Designing a helical minibinder against a bacterial 5-formyltetrahydrofolate cyclo-ligase

Some protein surfaces ask for one kind of chemistry. This one asks for several at once: a greasy, aromatic patch formed by strands and loops, basic side chains close by, and a glycine-rich loop with exposed backbone. A binder has to cover the patch without leaving charge stranded on it, while still answering the charges and polar backbone around it.

The target is bacterial 5-formyltetrahydrofolate cyclo-ligase, an enzyme of folate metabolism. Structures and outcomes here are all computed by a prediction model, and none has been tested by experiment.

Target sequence: MEDKKTIRQQMKARLQQLTDEQKQAYDKEIARNLYALPLWQNATTIGITISRGIEVNTKPIIEKAWQAGKAVAVPKCDPVTKTMRFREICSFSQLESVYFDLWEPIAAVTREVAADDIDVMIVPGICFSRNGYRIGYGGGYYDRYLQHFSQTTISLAYTFQVIDDIPSEPHDIPVQQIITNDEVIVCDE

Starting binder, 65 residues: MMEYAYDELEGDPNEEVADRLFVIHYLIMKAMKKKGFSPEKRAEVRKKLEELMKEIMKEVKEAQQ

In the starting model, the binder's first helix did much of the work. Met2 lay against the target's Cys77, Tyr99 and Tyr141, Glu3 hydrogen-bonded to the backbone of Tyr141 and Tyr142, and Asp7 formed a salt bridge with Lys12. Helix 2 covered Pro79, Val80 and Tyr99, while helix 3 reached the strand from Ser97 to Phe100. Each mutant below was built on the incumbent, the best design so far.

The first substitution was glutamate 8 to tryptophan, on helix 1. Toward the target, the mutant was predicted to be neither clearly stronger nor weaker, so the incumbent stayed. Glu8 had paired with the target's Arg52 and touched Phe100. Trp8 gave up the salt bridge but kept Phe100, and its large aromatic surface may have made up for the lost charge pair.

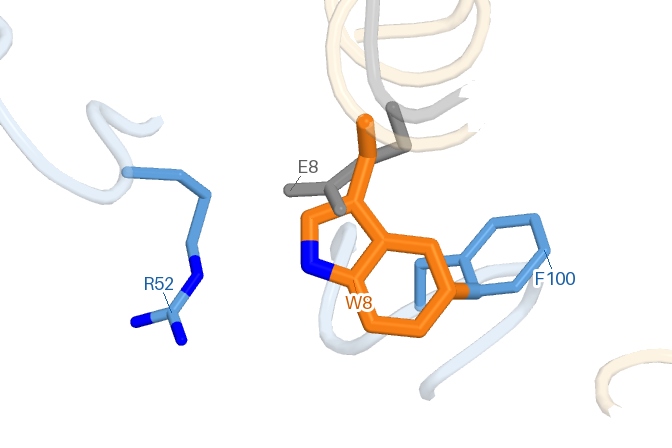
Glutamate 8 to tryptophan, with the old side chain in gray, the new one in orange and the target's Arg52 and Phe100 in blue. Only one of the repeated predictions is pictured each time, with dashes for its possible hydrogen bonds; some don't hold up in repeat predictions, and the text doesn't count them.

Next came glutamate 50 to arginine, on helix 3. From what the model said, this likely diminished binding, and the incumbent was kept. Glu50 had lain against Phe100 and hydrogen-bonded to its backbone. The model could not place Arg50 with confidence, so that contact was no longer dependable. Swapping an acid for a base probably cost the hydrogen bond.

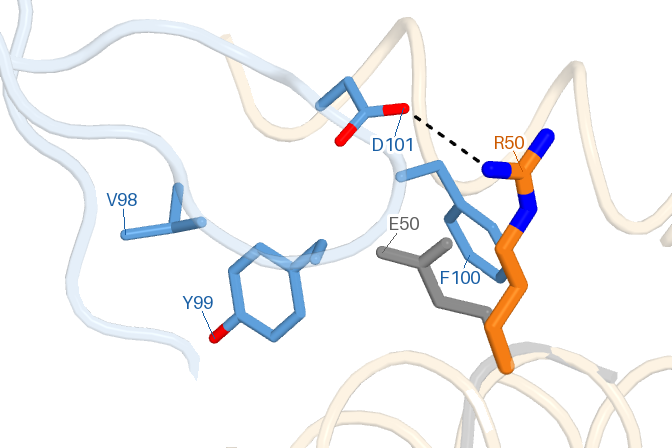
Glutamate 50 to arginine, shown with the target's Val98, Tyr99, Phe100 and Asp101.

The next mutant paired tyrosine 6 to serine, on helix 1, with arginine 46 to isoleucine, on helix 3. Together they left a binder predicted to be weaker, and neither was carried forward. Tyr6 had covered Gly138 and Gly139; Arg46 had rested on Ser97 and Val98 and hydrogen-bonded to the backbone of Val98. Neither replacement settled into a reliable position. Serine offers far less surface than tyrosine and isoleucine cannot hydrogen-bond through its side chain, but the pair does not show which loss mattered more.

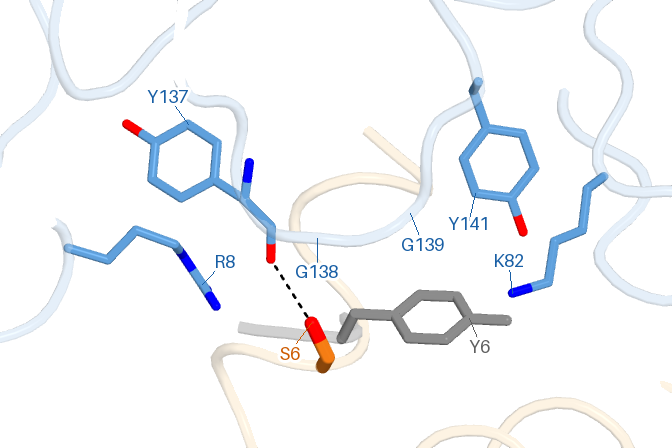
Tyrosine 6 to serine, shown with the target's Arg8, Lys82, Tyr137, Gly138, Gly139 and Tyr141.

Position 50 came up again with glutamate 50 to aspartate. Here the substitution raised predicted binding, and Asp50 joined the incumbent. The shorter acid kept the hydrogen bond to the backbone of Phe100 and touched Tyr99 as well as Phe100. The same charge on a shorter side chain seems to suit this spot better.

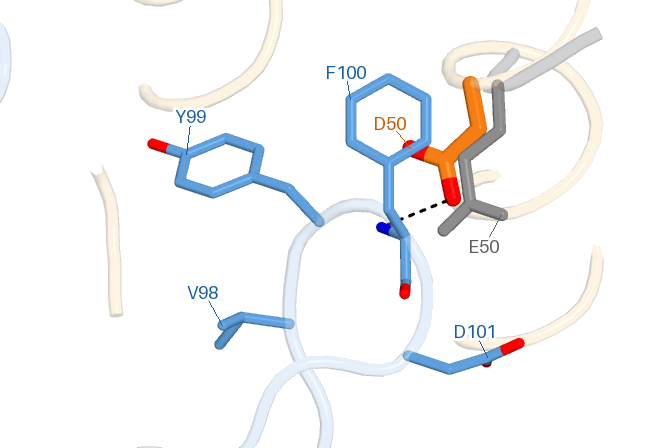
Glutamate 50 to aspartate, shown with the target's Val98, Tyr99, Phe100 and Asp101.

A triple mutant followed: glutamate 3 to isoleucine, histidine 25 to tyrosine and lysine 33 to arginine. Toward the target, it was predicted to be the weaker binder, and the incumbent stood. Tyr25 still lay against Tyr99, and Arg33 kept the salt bridge with Glu96. Ile3 touched Pro124, Tyr141 and Tyr142 but lost Glu3's hydrogen bonds to the backbone of Tyr141 and Tyr142. That loss is the likeliest reason, though the three changes were never separated.

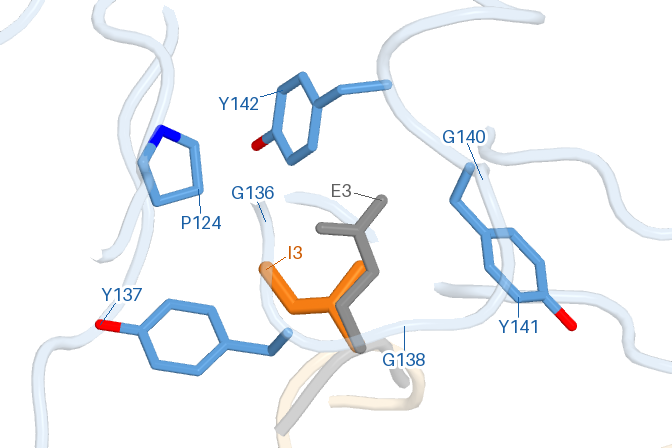
Glutamate 3 to isoleucine, shown with the target's Pro124, Gly136, Tyr137, Gly138, Gly140, Tyr141 and Tyr142.

Another triple changed aspartate 7 to glutamate, aspartate 12 to lysine and aspartate 50 to arginine. From what the model said, this combination likely diminished binding by a large margin, so none of it was kept. Asp7 had formed salt bridges with Lys12 and Arg52, Asp12 had sat at the edge of Lys5 and Arg8, and Asp50 had held the Phe100 backbone. All three new side chains were poorly resolved. Putting a lysine near two basic residues and losing the acid at 50 could both have hurt, but the shares are unknown.

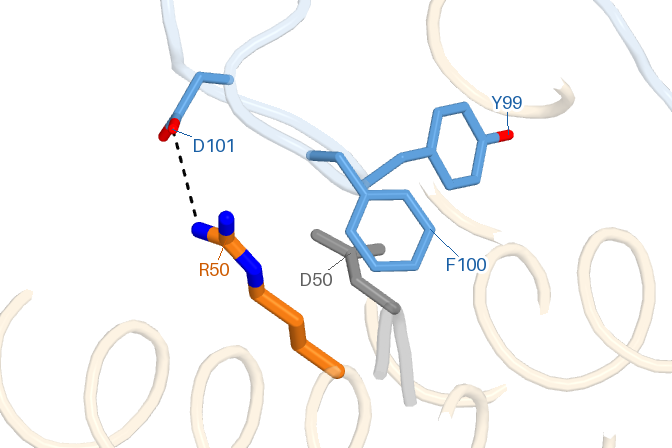
Aspartate 50 to arginine, shown with the target's Tyr99, Phe100 and Asp101.

On helix 3, arginine 46 to tyrosine was combined with aspartate 50 to valine. This left a binder predicted to be far weaker, and the incumbent was unchanged. Arg46 had rested against Ser97 and Val98, and Asp50 had bonded to the backbone of Phe100. The model gave neither new side chain a trustworthy position. Valine's side chain cannot hydrogen-bond, which may explain part of the drop.

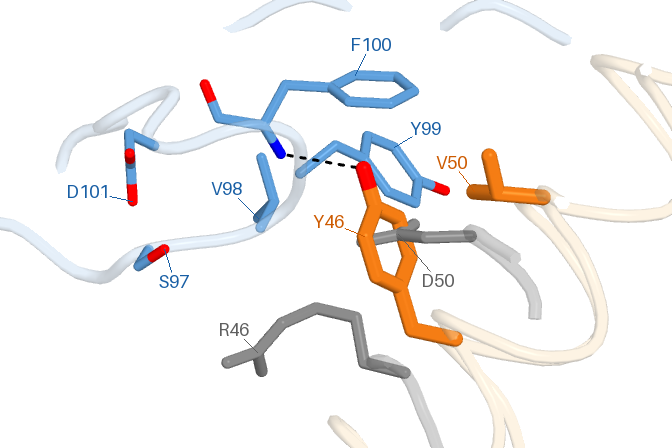
Arginine 46 to tyrosine and aspartate 50 to valine, shown with the target's Ser97, Val98, Tyr99, Phe100 and Asp101.

Methionine 2 to glutamate changed a single residue near the start of helix 1. Here the substitution lowered predicted binding severely, and Met2 stayed. Met2 had nestled among Cys77, Pro79, Tyr99 and Tyr141, while Glu2 found no dependable place there. A charged side chain is probably a poor match for such a greasy, aromatic pocket.

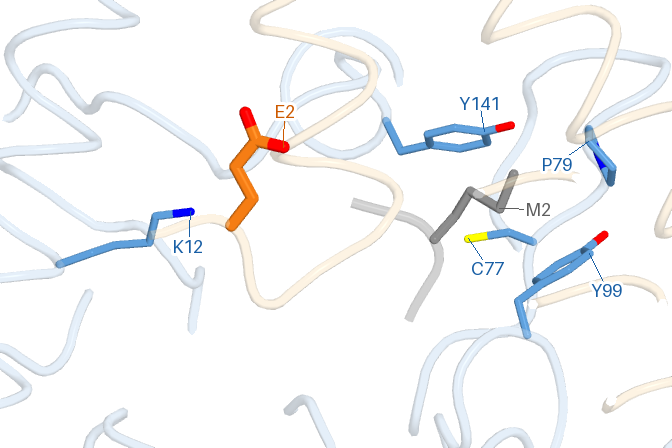
Methionine 2 to glutamate, with the mutant laid onto the earlier design's pose, shown with the target's Lys12, Cys77, Pro79, Tyr99 and Tyr141.

The same position was tried with methionine 2 to isoleucine, alongside phenylalanine 22 to leucine on helix 2. Toward the target, this mutant was predicted to be the stronger binder, and both substitutions were carried forward. Ile2 kept all four of Met2's neighbors. Leu22 stayed against Tyr99 but let go of Phe100. Both positions remained hydrophobic, which fits the surface they face, but the gain cannot be assigned to either one.

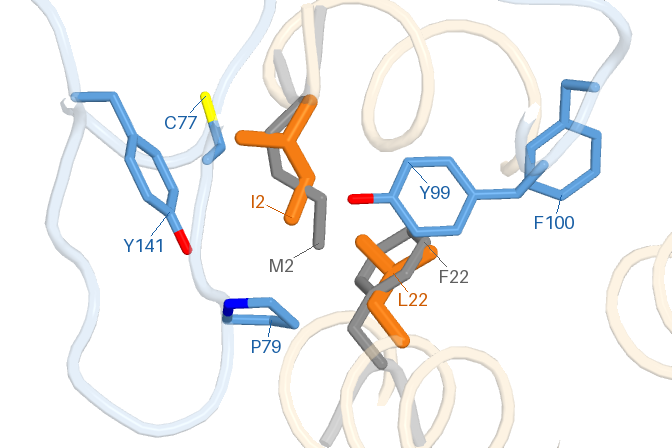
Methionine 2 to isoleucine and phenylalanine 22 to leucine, shown with the target's Cys77, Pro79, Tyr99, Phe100 and Tyr141.

Helix 1 then took glutamate 3 to aspartate and aspartate 7 to threonine. From what the model said, the pair likely diminished binding greatly, and the incumbent was retained. Asp3 moved its hydrogen bond from the backbone of Tyr141 and Tyr142 to that of Gly139. Thr7 still touched Lys12 but, being uncharged, lost the salt bridges with Lys12 and Arg52. That lost charge pairing is a plausible cause, with the shift at position 3 possibly adding to it.

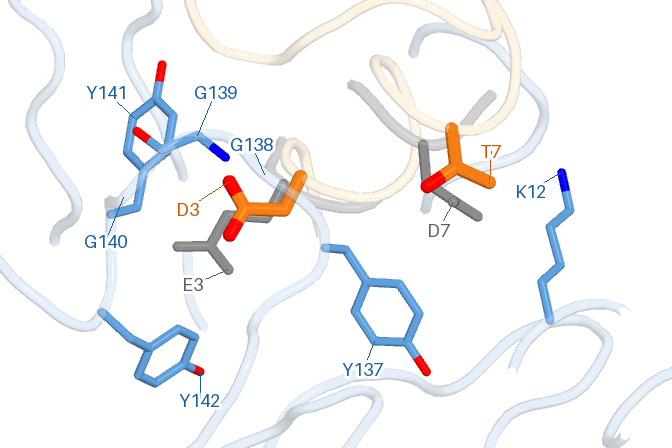
Glutamate 3 to aspartate and aspartate 7 to threonine, shown with the target's Lys12, Tyr137, Gly138, Gly139, Gly140, Tyr141 and Tyr142.

Three substitutions came next: proline 13 to alanine, tyrosine 26 to phenylalanine and proline 39 to glutamate. They left a binder predicted to be stronger, and all three joined the incumbent. Phe26, on helix 2, kept Tyr26's hold on Pro79 and Val80 and also reached Asp78. Ala13 and Glu39 had no lasting contact with the target. Phenylalanine's less polar ring may suit this patch, but the other two changes could have contributed too.

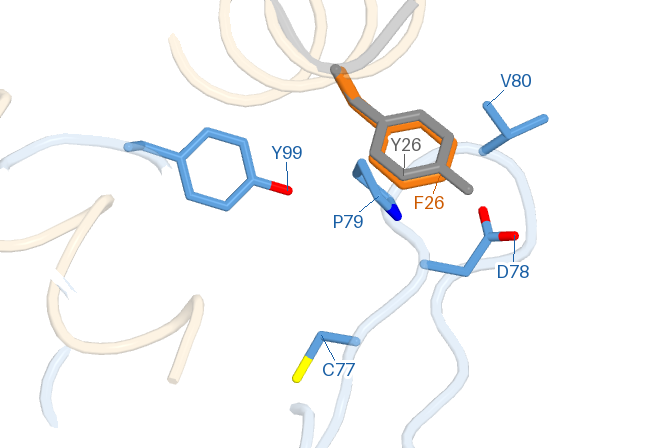
Tyrosine 26 to phenylalanine, shown with the target's Cys77, Asp78, Pro79, Val80 and Tyr99.

Lysine 61 to arginine lay near the end of helix 3. Here the substitution kept predicted binding about steady, and the incumbent stayed. Neither side chain held a lasting contact with the target, and the positive charge was unchanged, so little difference would be expected.

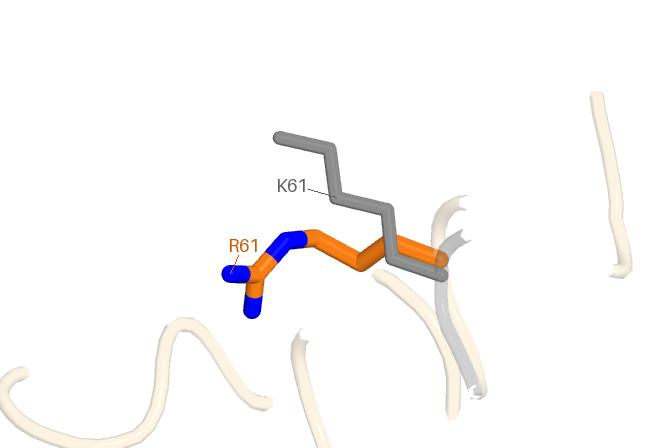
Lysine 61 to arginine, with no target residue close enough to be drawn.

Lysine 54 to arginine, also on helix 3, did touch the target. Toward it, the mutant was predicted to be about as strong as the incumbent, which was kept. Both side chains rested against Phe100 with the same charge, so the exchange changed little.

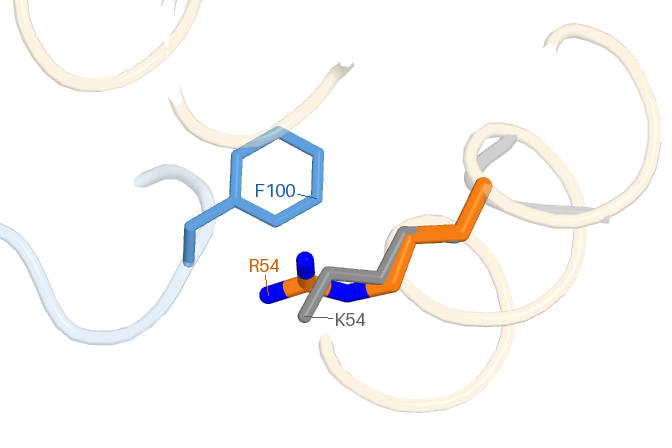
Lysine 54 to arginine, shown with the target's Phe100.

The next mutant combined leucine 9 to methionine, aspartate 12 to alanine and phenylalanine 26 to lysine. From what the model said, this likely diminished binding greatly, and none was adopted. Met9 still lay against Phe100. Ala12 lost Asp12's salt bridge with Arg8. Lys26 gained a salt bridge with Glu104 and a hydrogen bond to the backbone of Cys77, but sat near the like-charged Lys76 and left Val80. New polar contacts may not have repaid the lost hydrophobic cover, though Ala12 may share the blame.

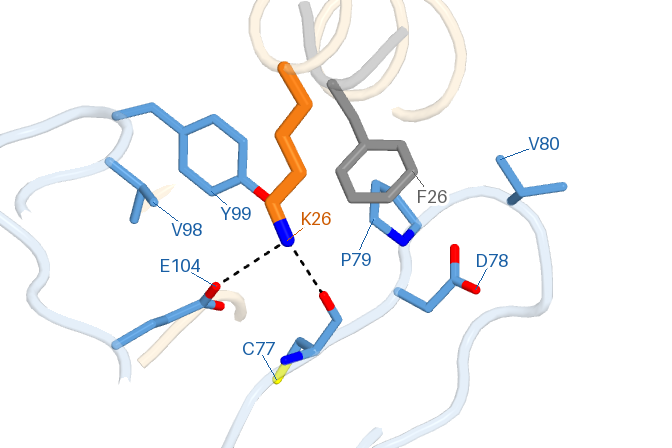
Phenylalanine 26 to lysine, shown with the target's Cys77, Asp78, Pro79, Val80, Val98, Tyr99 and Glu104.

Glycine 11 to alanine, in the loop after helix 1, was paired with histidine 25 to tyrosine on helix 2. This left a binder predicted to be stronger, and both substitutions were carried forward. Residue 11 had no steady contact before or after, and Tyr25 lay against Tyr99 just as His25 had. The contacts do not clearly explain the gain, nor do they say which change brought it.

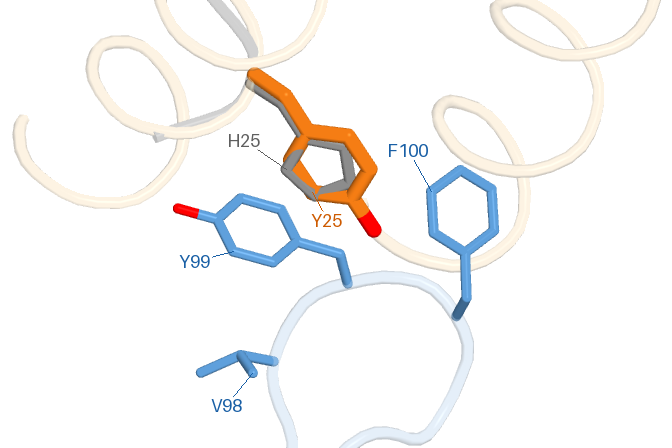
Histidine 25 to tyrosine, shown with the target's Val98, Tyr99 and Phe100.

Aspartate 50 to phenylalanine returned to helix 3. Here the substitution lowered predicted binding sharply, and Asp50 remained. Phe50 had no steady contact with the target and lost the hydrogen bond to the backbone of Phe100. Ala5, Glu8 and Leu9 also came away from Phe100. A bulky, nonpolar ring probably could not replace the small acid here.

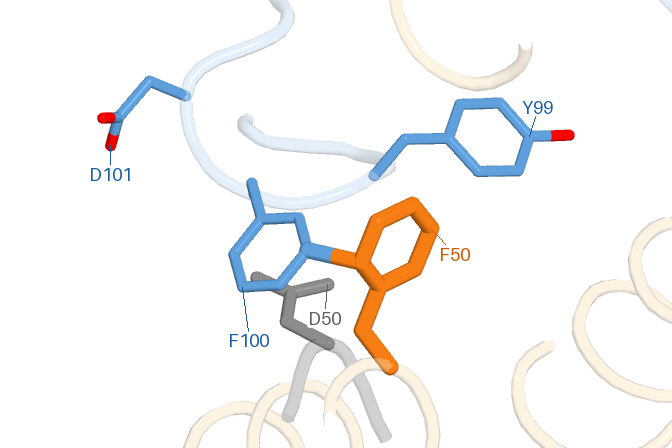
Aspartate 50 to phenylalanine, shown with the target's Tyr99, Phe100 and Asp101.

The best design overall was therefore the incumbent with alanine 11 and tyrosine 25, which also carried isoleucine 2, alanine 13, leucine 22, phenylalanine 26, glutamate 39 and aspartate 50. It was predicted to bind far better than the starting design, with a confidently modelled interface.

Final binder: MIEYAYDELEADANEEVADRLLVIYFLIMKAMKKKGFSEEKRAEVRKKLDELMKEIMKEVKEAQQ

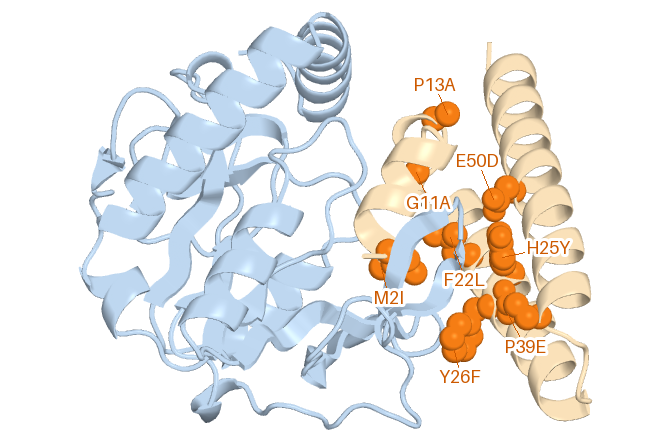
The whole final complex, with the target in pale blue, the binder in pale orange and the side chains that differ from the start as orange spheres.

What does this target want from a binder? The predictions favor a hydrophobic side chain at binder position 2, facing Cys77, Pro79, Tyr99 and Tyr141; methionine and isoleucine both fit there, while glutamate was strongly disfavored. On helix 2, they favor leucine 22, tyrosine 25 and phenylalanine 26 over Tyr99, Pro79 and Val80, although each arrived with other changes. Lysine at 26 appeared only in a losing combination.

The clearest lesson is at position 50, where a small acid that hydrogen-bonds to the backbone of Phe100 is favored. Aspartate was predicted to beat glutamate, and arginine and phenylalanine each failed as single changes. Valine appeared only in a losing pair.

Elsewhere the advice is more tentative. Glutamate 3, aspartate 7 and arginine 46 look worth keeping for their backbone, basic and strand contacts, since every replacement tried sat in a losing combination. Position 8 accepted either glutamate or tryptophan, and lysine and arginine looked interchangeable at 54 and 61. Above all, the predictions favor avoiding charge in the greasy pocket and keeping acids where the target offers basic side chains or open backbone.